# Side-chain replacements in a minibinder against an MPN domain protein

The target is an MPN domain-containing protein from Alphaproteobacteria, possibly one domain of a longer chain.

Target sequence: MHRPILSSWTALLDYCRSVMQFEKHEQFRVLFLDRKNRLIADEVLGKGTIDRAPVYPREIIKRTLDLGAAAIILTHNHPSGDPTPSRSDIEMTQKIIQAAKAINISVHDHLIIGRNDIVSFKSLGLM

Starting binder, 71 residues: MMSEAELAFLKDIMVLLFYRARKLREAGIKVDEKMMKEIEEAAEKDFERFAKLLKEFAERLIRAIREEKEQ

Computed backbone of the complex, before any changes:
Amino acid sequence: MHRPILSSWTALLDYCRSVMQFEKHEQFRVLFLDRKNRLIADEVLGKGTIDRAPVYPREIIKRTLDLGAAAIILTHNHPSGDPTPSRSDIEMTQKIIQAAKAINISVHDHLIIGRNDIVSFKSLGLM
Amino acid sequence: MMSEAELAFLKDIMVLLFYRARKLREAGIKVDEKMMKEIEEAAEKDFERFAKLLKEFAERLIRAIREEKEQ
Repeated sequence: MHRPILSSWTALLDYCRSVMQFEKHEQFRVLFLDRKNRLIADEVLGKGTIDRAPVYPREIIKRTLDLGAAAIILTHNHPSGDPTPSRSDIEMTQKIIQAAKAINISVHDHLIIGRNDIVSFKSLGLM
Repeated sequence: MMSEAELAFLKDIMVLLFYRARKLREAGIKVDEKMMKEIEEAAEKDFERFAKLLKEFAERLIRAIREEKEQ
């Protein structure tokens, strides 16, 4: 597998659109990065709505260790096409950030991919 | 102030880190056994030190795992 360097905002957004924009089921996907922000792995860790099938911080930590990642980017799509963060999205993101701090892993952002737009938690001040 | 839930979570993280460290040791990669013992001791009596050491150990461990994977 070619491992792209996610070196710009545009490159990151284009990657997320390519893998998630037209997904008809909600997926929670984590991009695992090394210290130079090279993409080590791209893994779907949750399928379905966060309320029904939450992604637990322990699972993210386990995969981070297995992969030797230094940073992560959280992504998921809303099949409705509306990228507005839900309360559950916000709460889960906060828990993941706290867990990542415990092992000194950077959470660069959480991106929600809609039909036409991508929303960034950092841009909205949610992180 | 560290809650009971936060401490339980950090102890879970310690278990994951120690398991992965044991795998590196089995593969012949040196791990800091003294630091592992210090972490276990701190988990019982000095929670601020426990969290700090755990974070430092995790960073070193992740670096070692990356180096193992990169020929």

The site spans two helical stretches of the target, R58 to L67 and Q98 to I103, plus adjoining loops. The binder meets it with helices 1 and 3. All structures and binding changes here come from computation, not from lab measurement. Each step modifies the parent sequence, meaning the best design so far.

## 1. F9M and K69R

Predicted binding after F9M and K69R is, tentatively, much improved. On binder helix 1, F9 rests on target A99, while the more flexible M9 also reaches Q98. On helix 3, R69 keeps the lysine's packing against target L67 but moves its backbone hydrogen bond from D66 to L67. Binder R63 also loses an unfavorable approach to target R35. Either replacement could be responsible, and both enter the parent sequence.

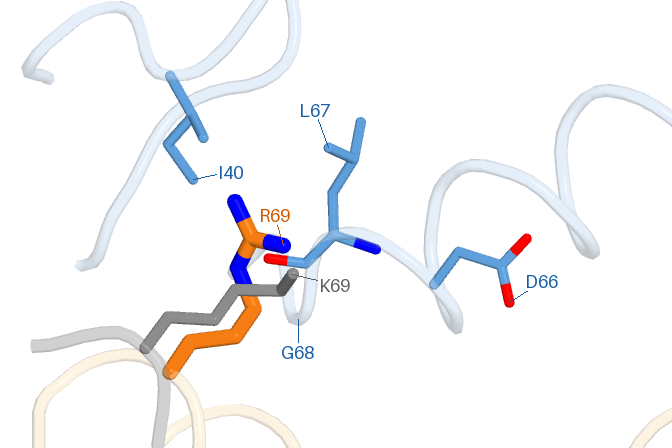
K69R near target D66, L67 and G68, with the old side chain gray, the new one orange and target residues blue. Each close-up shows one of several predicted models, with close polar atoms joined by dashes; some don't hold up in repeat predictions, and the text doesn't count them.

## 2. D12G and R66P

Expected affinity after D12G and R66P stands far below that of the parent sequence, and the binder has no reliable placement. Binder D12 only grazes target R58 in this parent, while R66 hydrogen-bonds to the backbone of target G68 and A69. Glycine and proline both tend to destabilize helices, so the damage may be structural.

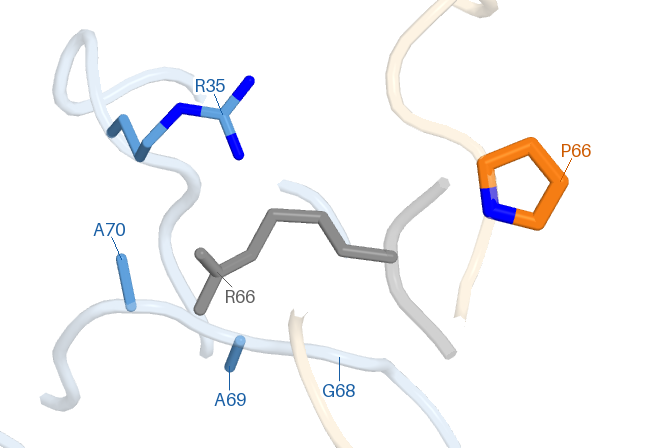
R66P overlaid on the parent's pose, near target R35, G68, A69 and A70.

## 3. L54A and K55E

If L54A and K55E were made, binding would be expected to suffer badly. No dependable complex emerges. In helix 3, L54 just brushes target A102, and K55 lies against A102 and N104. Alanine removes hydrophobic bulk, while glutamate shortens the neighboring side chain and reverses its charge. Either could upset this end of the interface.

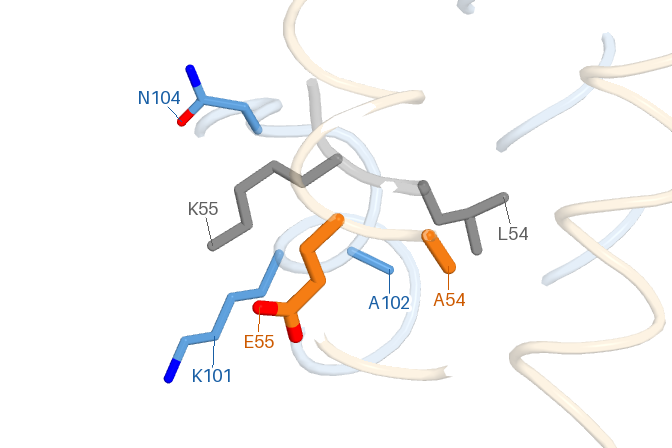
K55E and L54A near target K101, A102 and N104.

## 4. M9K and K55Y

The M9K and K55Y variant is predicted to bind far more weakly than the parent sequence, and its docking is uncertain. Lysine puts a charge where methionine covers target Q98 and A99. Tyrosine puts a bulky ring where a slender chain fits against target A102 and N104. Both are plausible liabilities.

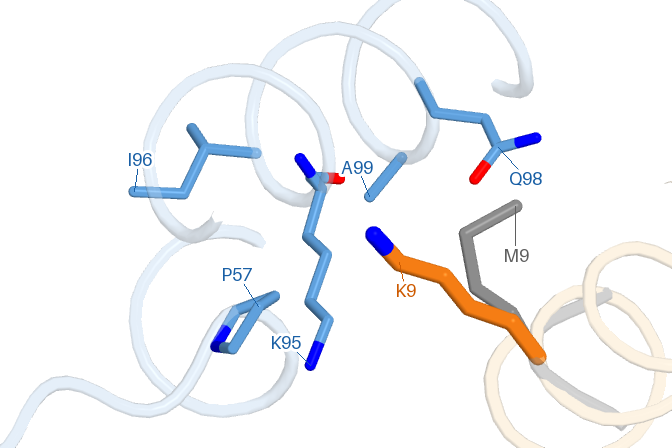
M9K overlaid on the parent's pose, near target K95, Q98 and A99.

## 5. V15W and E59S

When V15W and E59S are introduced, predicted binding holds about steady. Neither valine nor tryptophan at binder position 15 makes a lasting target contact. S59 loses glutamate's packing against target N104 but keeps a hydrogen bond to it, suggesting that a small polar group can serve. The parent sequence stays.

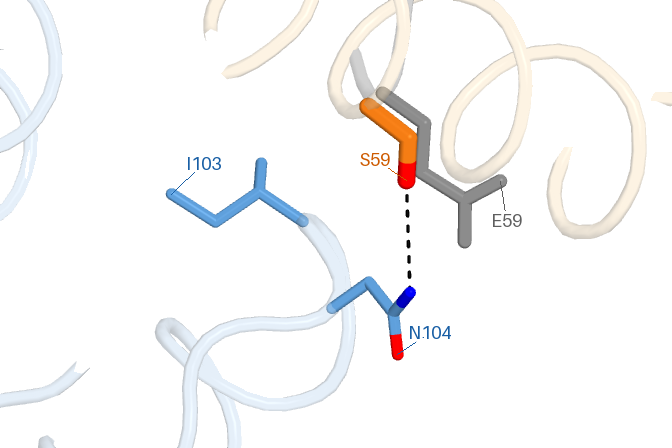
E59S beside target I103 and N104.

## 6. R66K and R69Q

Given R66K and R69Q, the model expects diminished binding. Binder K66 lacks arginine's hydrogen bonds to the target's G68 and A69 backbone and only skims D34 and G68. Q69 gives up target L67 for a backbone hydrogen bond to D66, and binder R63 again approaches the like-charged target R35. Any of these shifts could contribute.

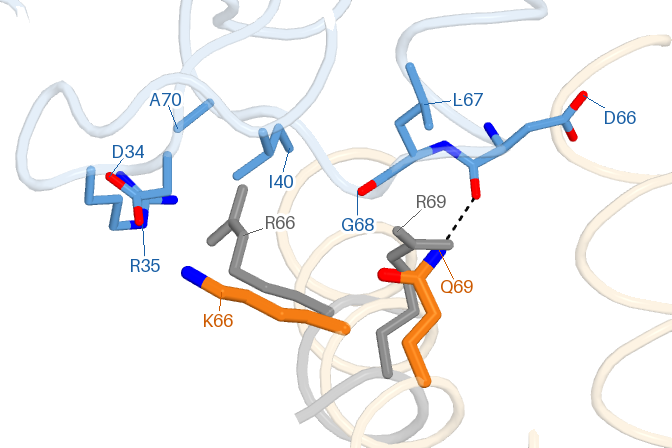
R66K and R69Q near target D34, R35, D66, L67 and G68.

## 7. E6D and D12L

Predicted binding after E6D and D12L is, tentatively, much reduced, with no settled binding mode. These helix 1 residues make only glancing contacts in the parent, E6 with target Q98 and D12 with R58. Leucine removes a negative charge near that arginine, and aspartate favors helices less than glutamate, but such light contacts hardly explain so large a drop.

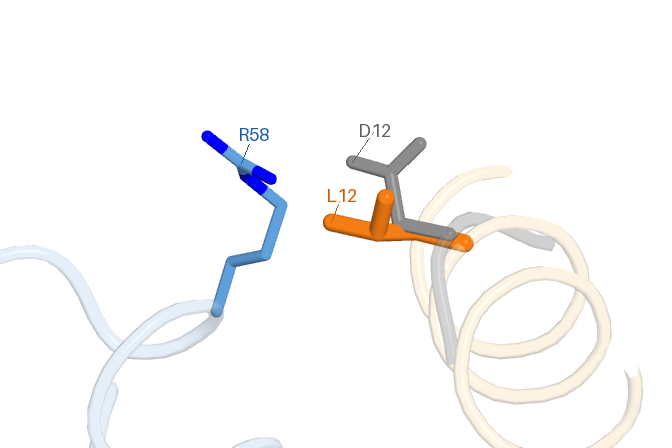
D12L beside target R58.

## 8. L17K and R66Q

Expected affinity after L17K and R66Q falls far short of the parent's, and the binder cannot be placed reliably. Binder L17 sits against target L65 and I103, a hydrophobic patch where burying lysine should be costly. That is the likelier culprit, although binder position 66 also loses its arginine.

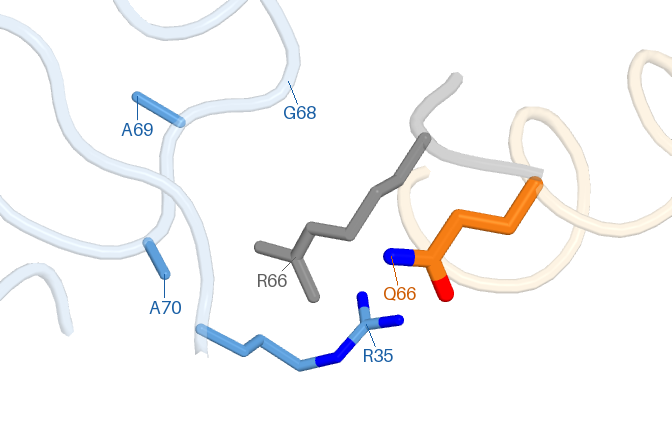
R66Q overlaid on the parent's pose, near target R35, G68, A69 and A70.

## 9. I62D and E70L

With I62D and E70L, binding is predicted to be severely compromised. No convincing complex forms. Binder I62 nestles against target L65, G68 and I105, which offer little to compensate a buried carboxylate. E70L also removes the acid that forms a salt bridge with target R35, so the blame may be shared.

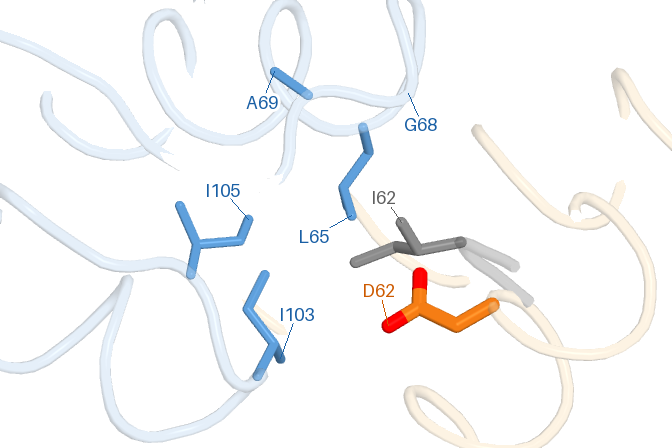
I62D among target L65, G68, I103 and I105.

## 10. M9Q and I65A

The M9Q and I65A variant is predicted to bind more weakly than the parent sequence. Q9 keeps target A99 and hydrogen-bonds to the K95 backbone, but loses Q98. Binder A65 touches the target as lightly as isoleucine does, while neighboring R66 loses its backbone hydrogen bonds. A new polar contact may be a poor trade for methionine's packing.

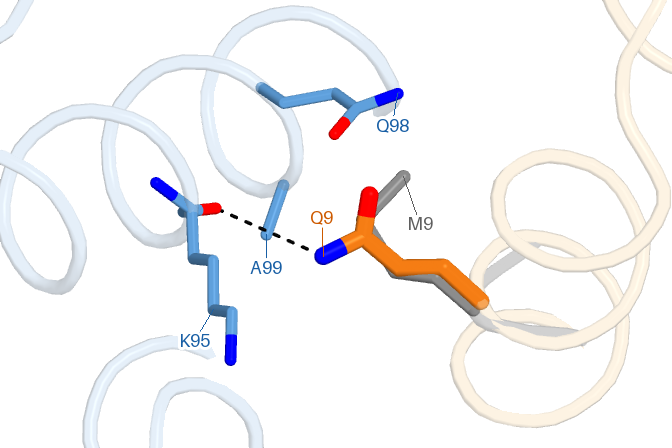
M9Q near target K95, Q98 and A99.

## 11. L16T and R66A

When L16T and R66A go in, computed binding stays roughly level, and the parent sequence is kept. T16 has only faint contacts where leucine leans on target R58 and I61. Binder A66 packs against target G68, shedding both arginine's hydrogen bonds and its like-charge approach to target R35. Losses and gains may cancel, but those hydrogen bonds appear dispensable, so they cannot alone explain earlier declines.

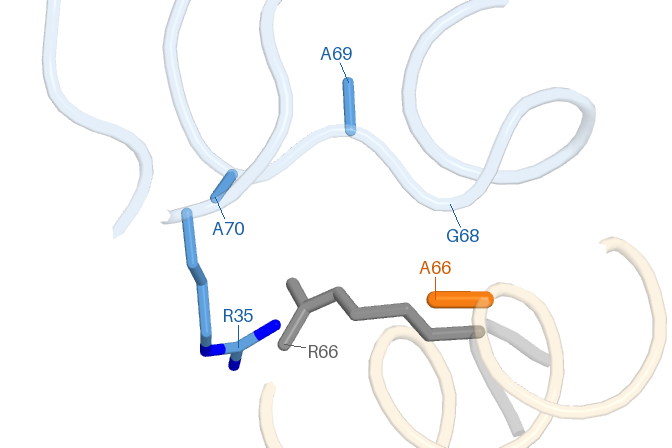
R66A near target R35, G68, A69 and A70.

## 12. L16M and E59R

Given L16M and E59R, the model expects poorer binding. M16 preserves leucine's contacts with target R58 and I61, whereas R59 loses the hydrogen bond to target N104 and hardly reaches it. Since serine keeps that bond and is tolerated, its loss is a reasonable suspect, though methionine is not cleared.

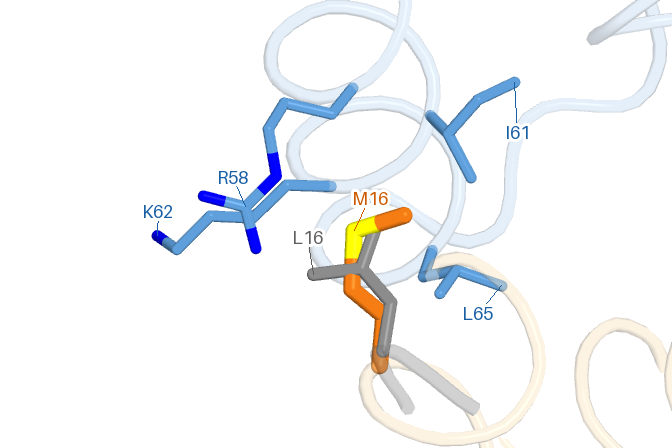
L16M near target R58, I61, K62 and L65.

## 13. I62M and I65T

Predicted binding after I62M and I65T is, tentatively, improved. Binder M62 keeps target L65 and I105 and exchanges G68 for I103. The smaller T65 settles against target G68, whose lack of a side chain may allow a close approach. Binder R20 also gains contact with target D66. Both replacements join the parent sequence.

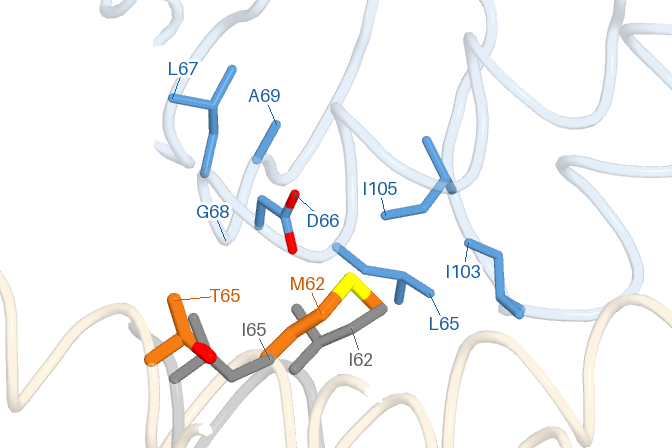
I62M and I65T near target L65, G68, I103 and I105.

## 14. L16M and R66K

Expected affinity after L16M and R66K stands below that of the new parent. M16 matches leucine's contacts with target R58, I61 and K62. Binder K66 has no persistent target contact, and R20 loses target D66. Each replacement has appeared in another variant predicted to be weaker, but neither is tested alone.

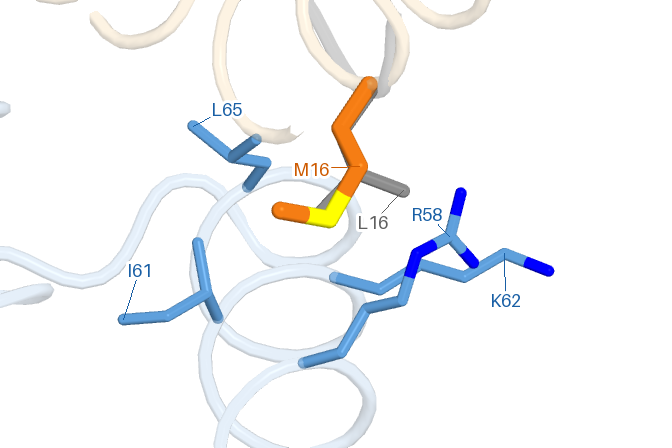
L16M against target R58, I61, K62 and L65.

## 15. L17M and A58I

If L17M and A58I were made, binding would be expected to drop steeply. The binder's position becomes uncertain. Binder L17 contacts target L65, and A58 fits against target I103. Both replacements stay hydrophobic, which points to shape: isoleucine may crowd a space suited to alanine, or methionine may fit less well than leucine.

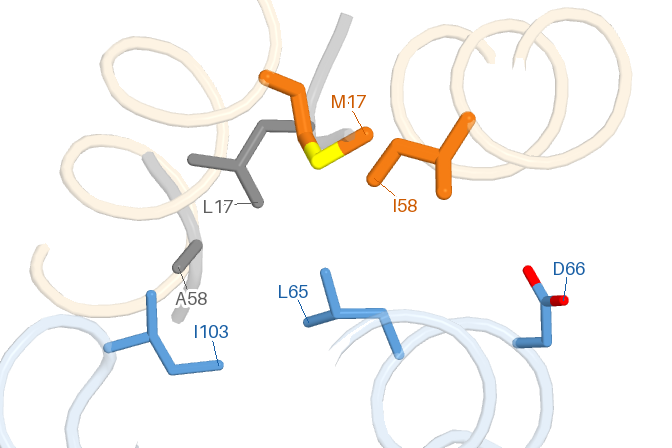
L17M and A58I near target L65, D66 and I103.

## 16. L54V and M62I

The L54V and M62I variant is predicted to bind more strongly than the parent sequence. V54 lightly touches target I103 as well as A102. Restored I62 trades target I103 for G68, keeping L65 and I105. Binder R69 regains packing on target L67, while R66 loses its backbone hydrogen bonds. Better packing is a plausible reason, and both replacements carry forward.

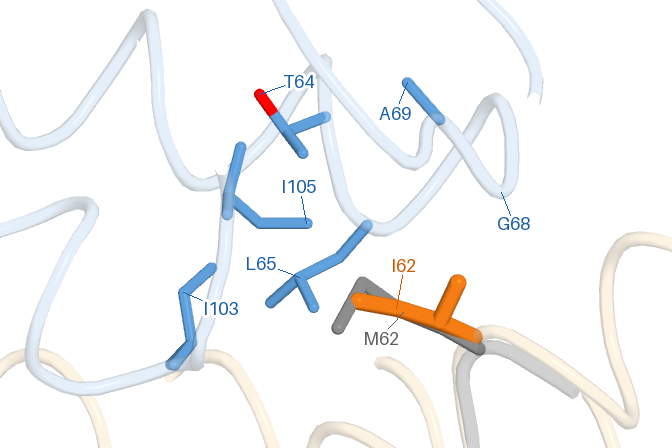
M62I among target L65, G68, I103 and I105.

## 17. D12Y and E59L

When D12Y and E59L are introduced, predicted binding declines sharply, leaving no trustworthy arrangement. In this parent, D12 forms a salt bridge with target R58 and E59 hydrogen-bonds to target N104. Tyrosine cannot supply the charge, nor leucine the hydrogen bond, so polar anchors on both helices are probably lost.

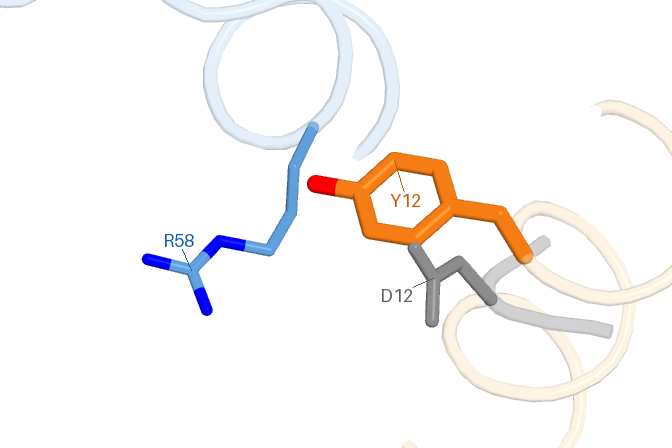
D12Y beside target R58.

## What the target wants

The best design comes from step 16. It carries F9M, L54V, I65T and K69R, and is predicted to bind far better than the start, with a confidently modelled interface.

Final sequence: MMSEAELAMLKDIMVLLFYRARKLREAGIKVDEKMMKEIEEAAEKDFERFAKLVKEFAERLIRATREEREQ

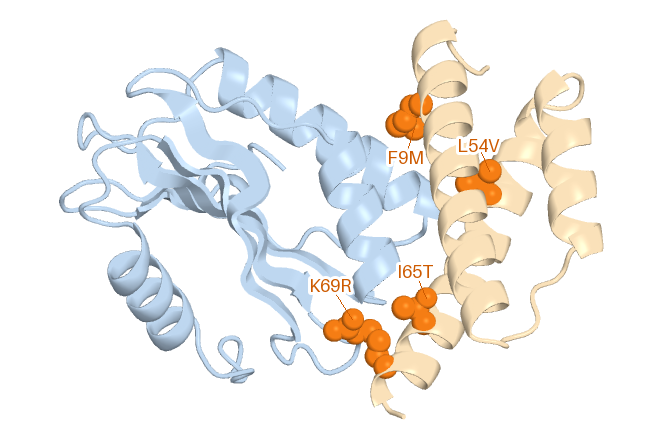
The final complex, with the target pale blue, the binder pale orange and side chains that differ from the start as orange spheres.

The predictions favor a hydrophobic center: binder L17 and I62 on target L65, with I62 also reaching I105, small A58 against I103, and M9 over Q98 and A99. Binder L16 lies along target R58, I61 and K62, though threonine is tolerated alongside R66A.

Around that center, they favor an acid at binder position 12 for target R58, R20 for target D66, and a hydrogen-bonding side chain at 59 for N104. The best design also has K55 against target N104, compact T65 against G68 and R69 against L67.

They argue against charges at binder positions 9, 17 and 62, extra bulk at 58, lysine at 66, and glycine or proline within the helices. Because every replacement comes paired with another, these preferences remain inferences.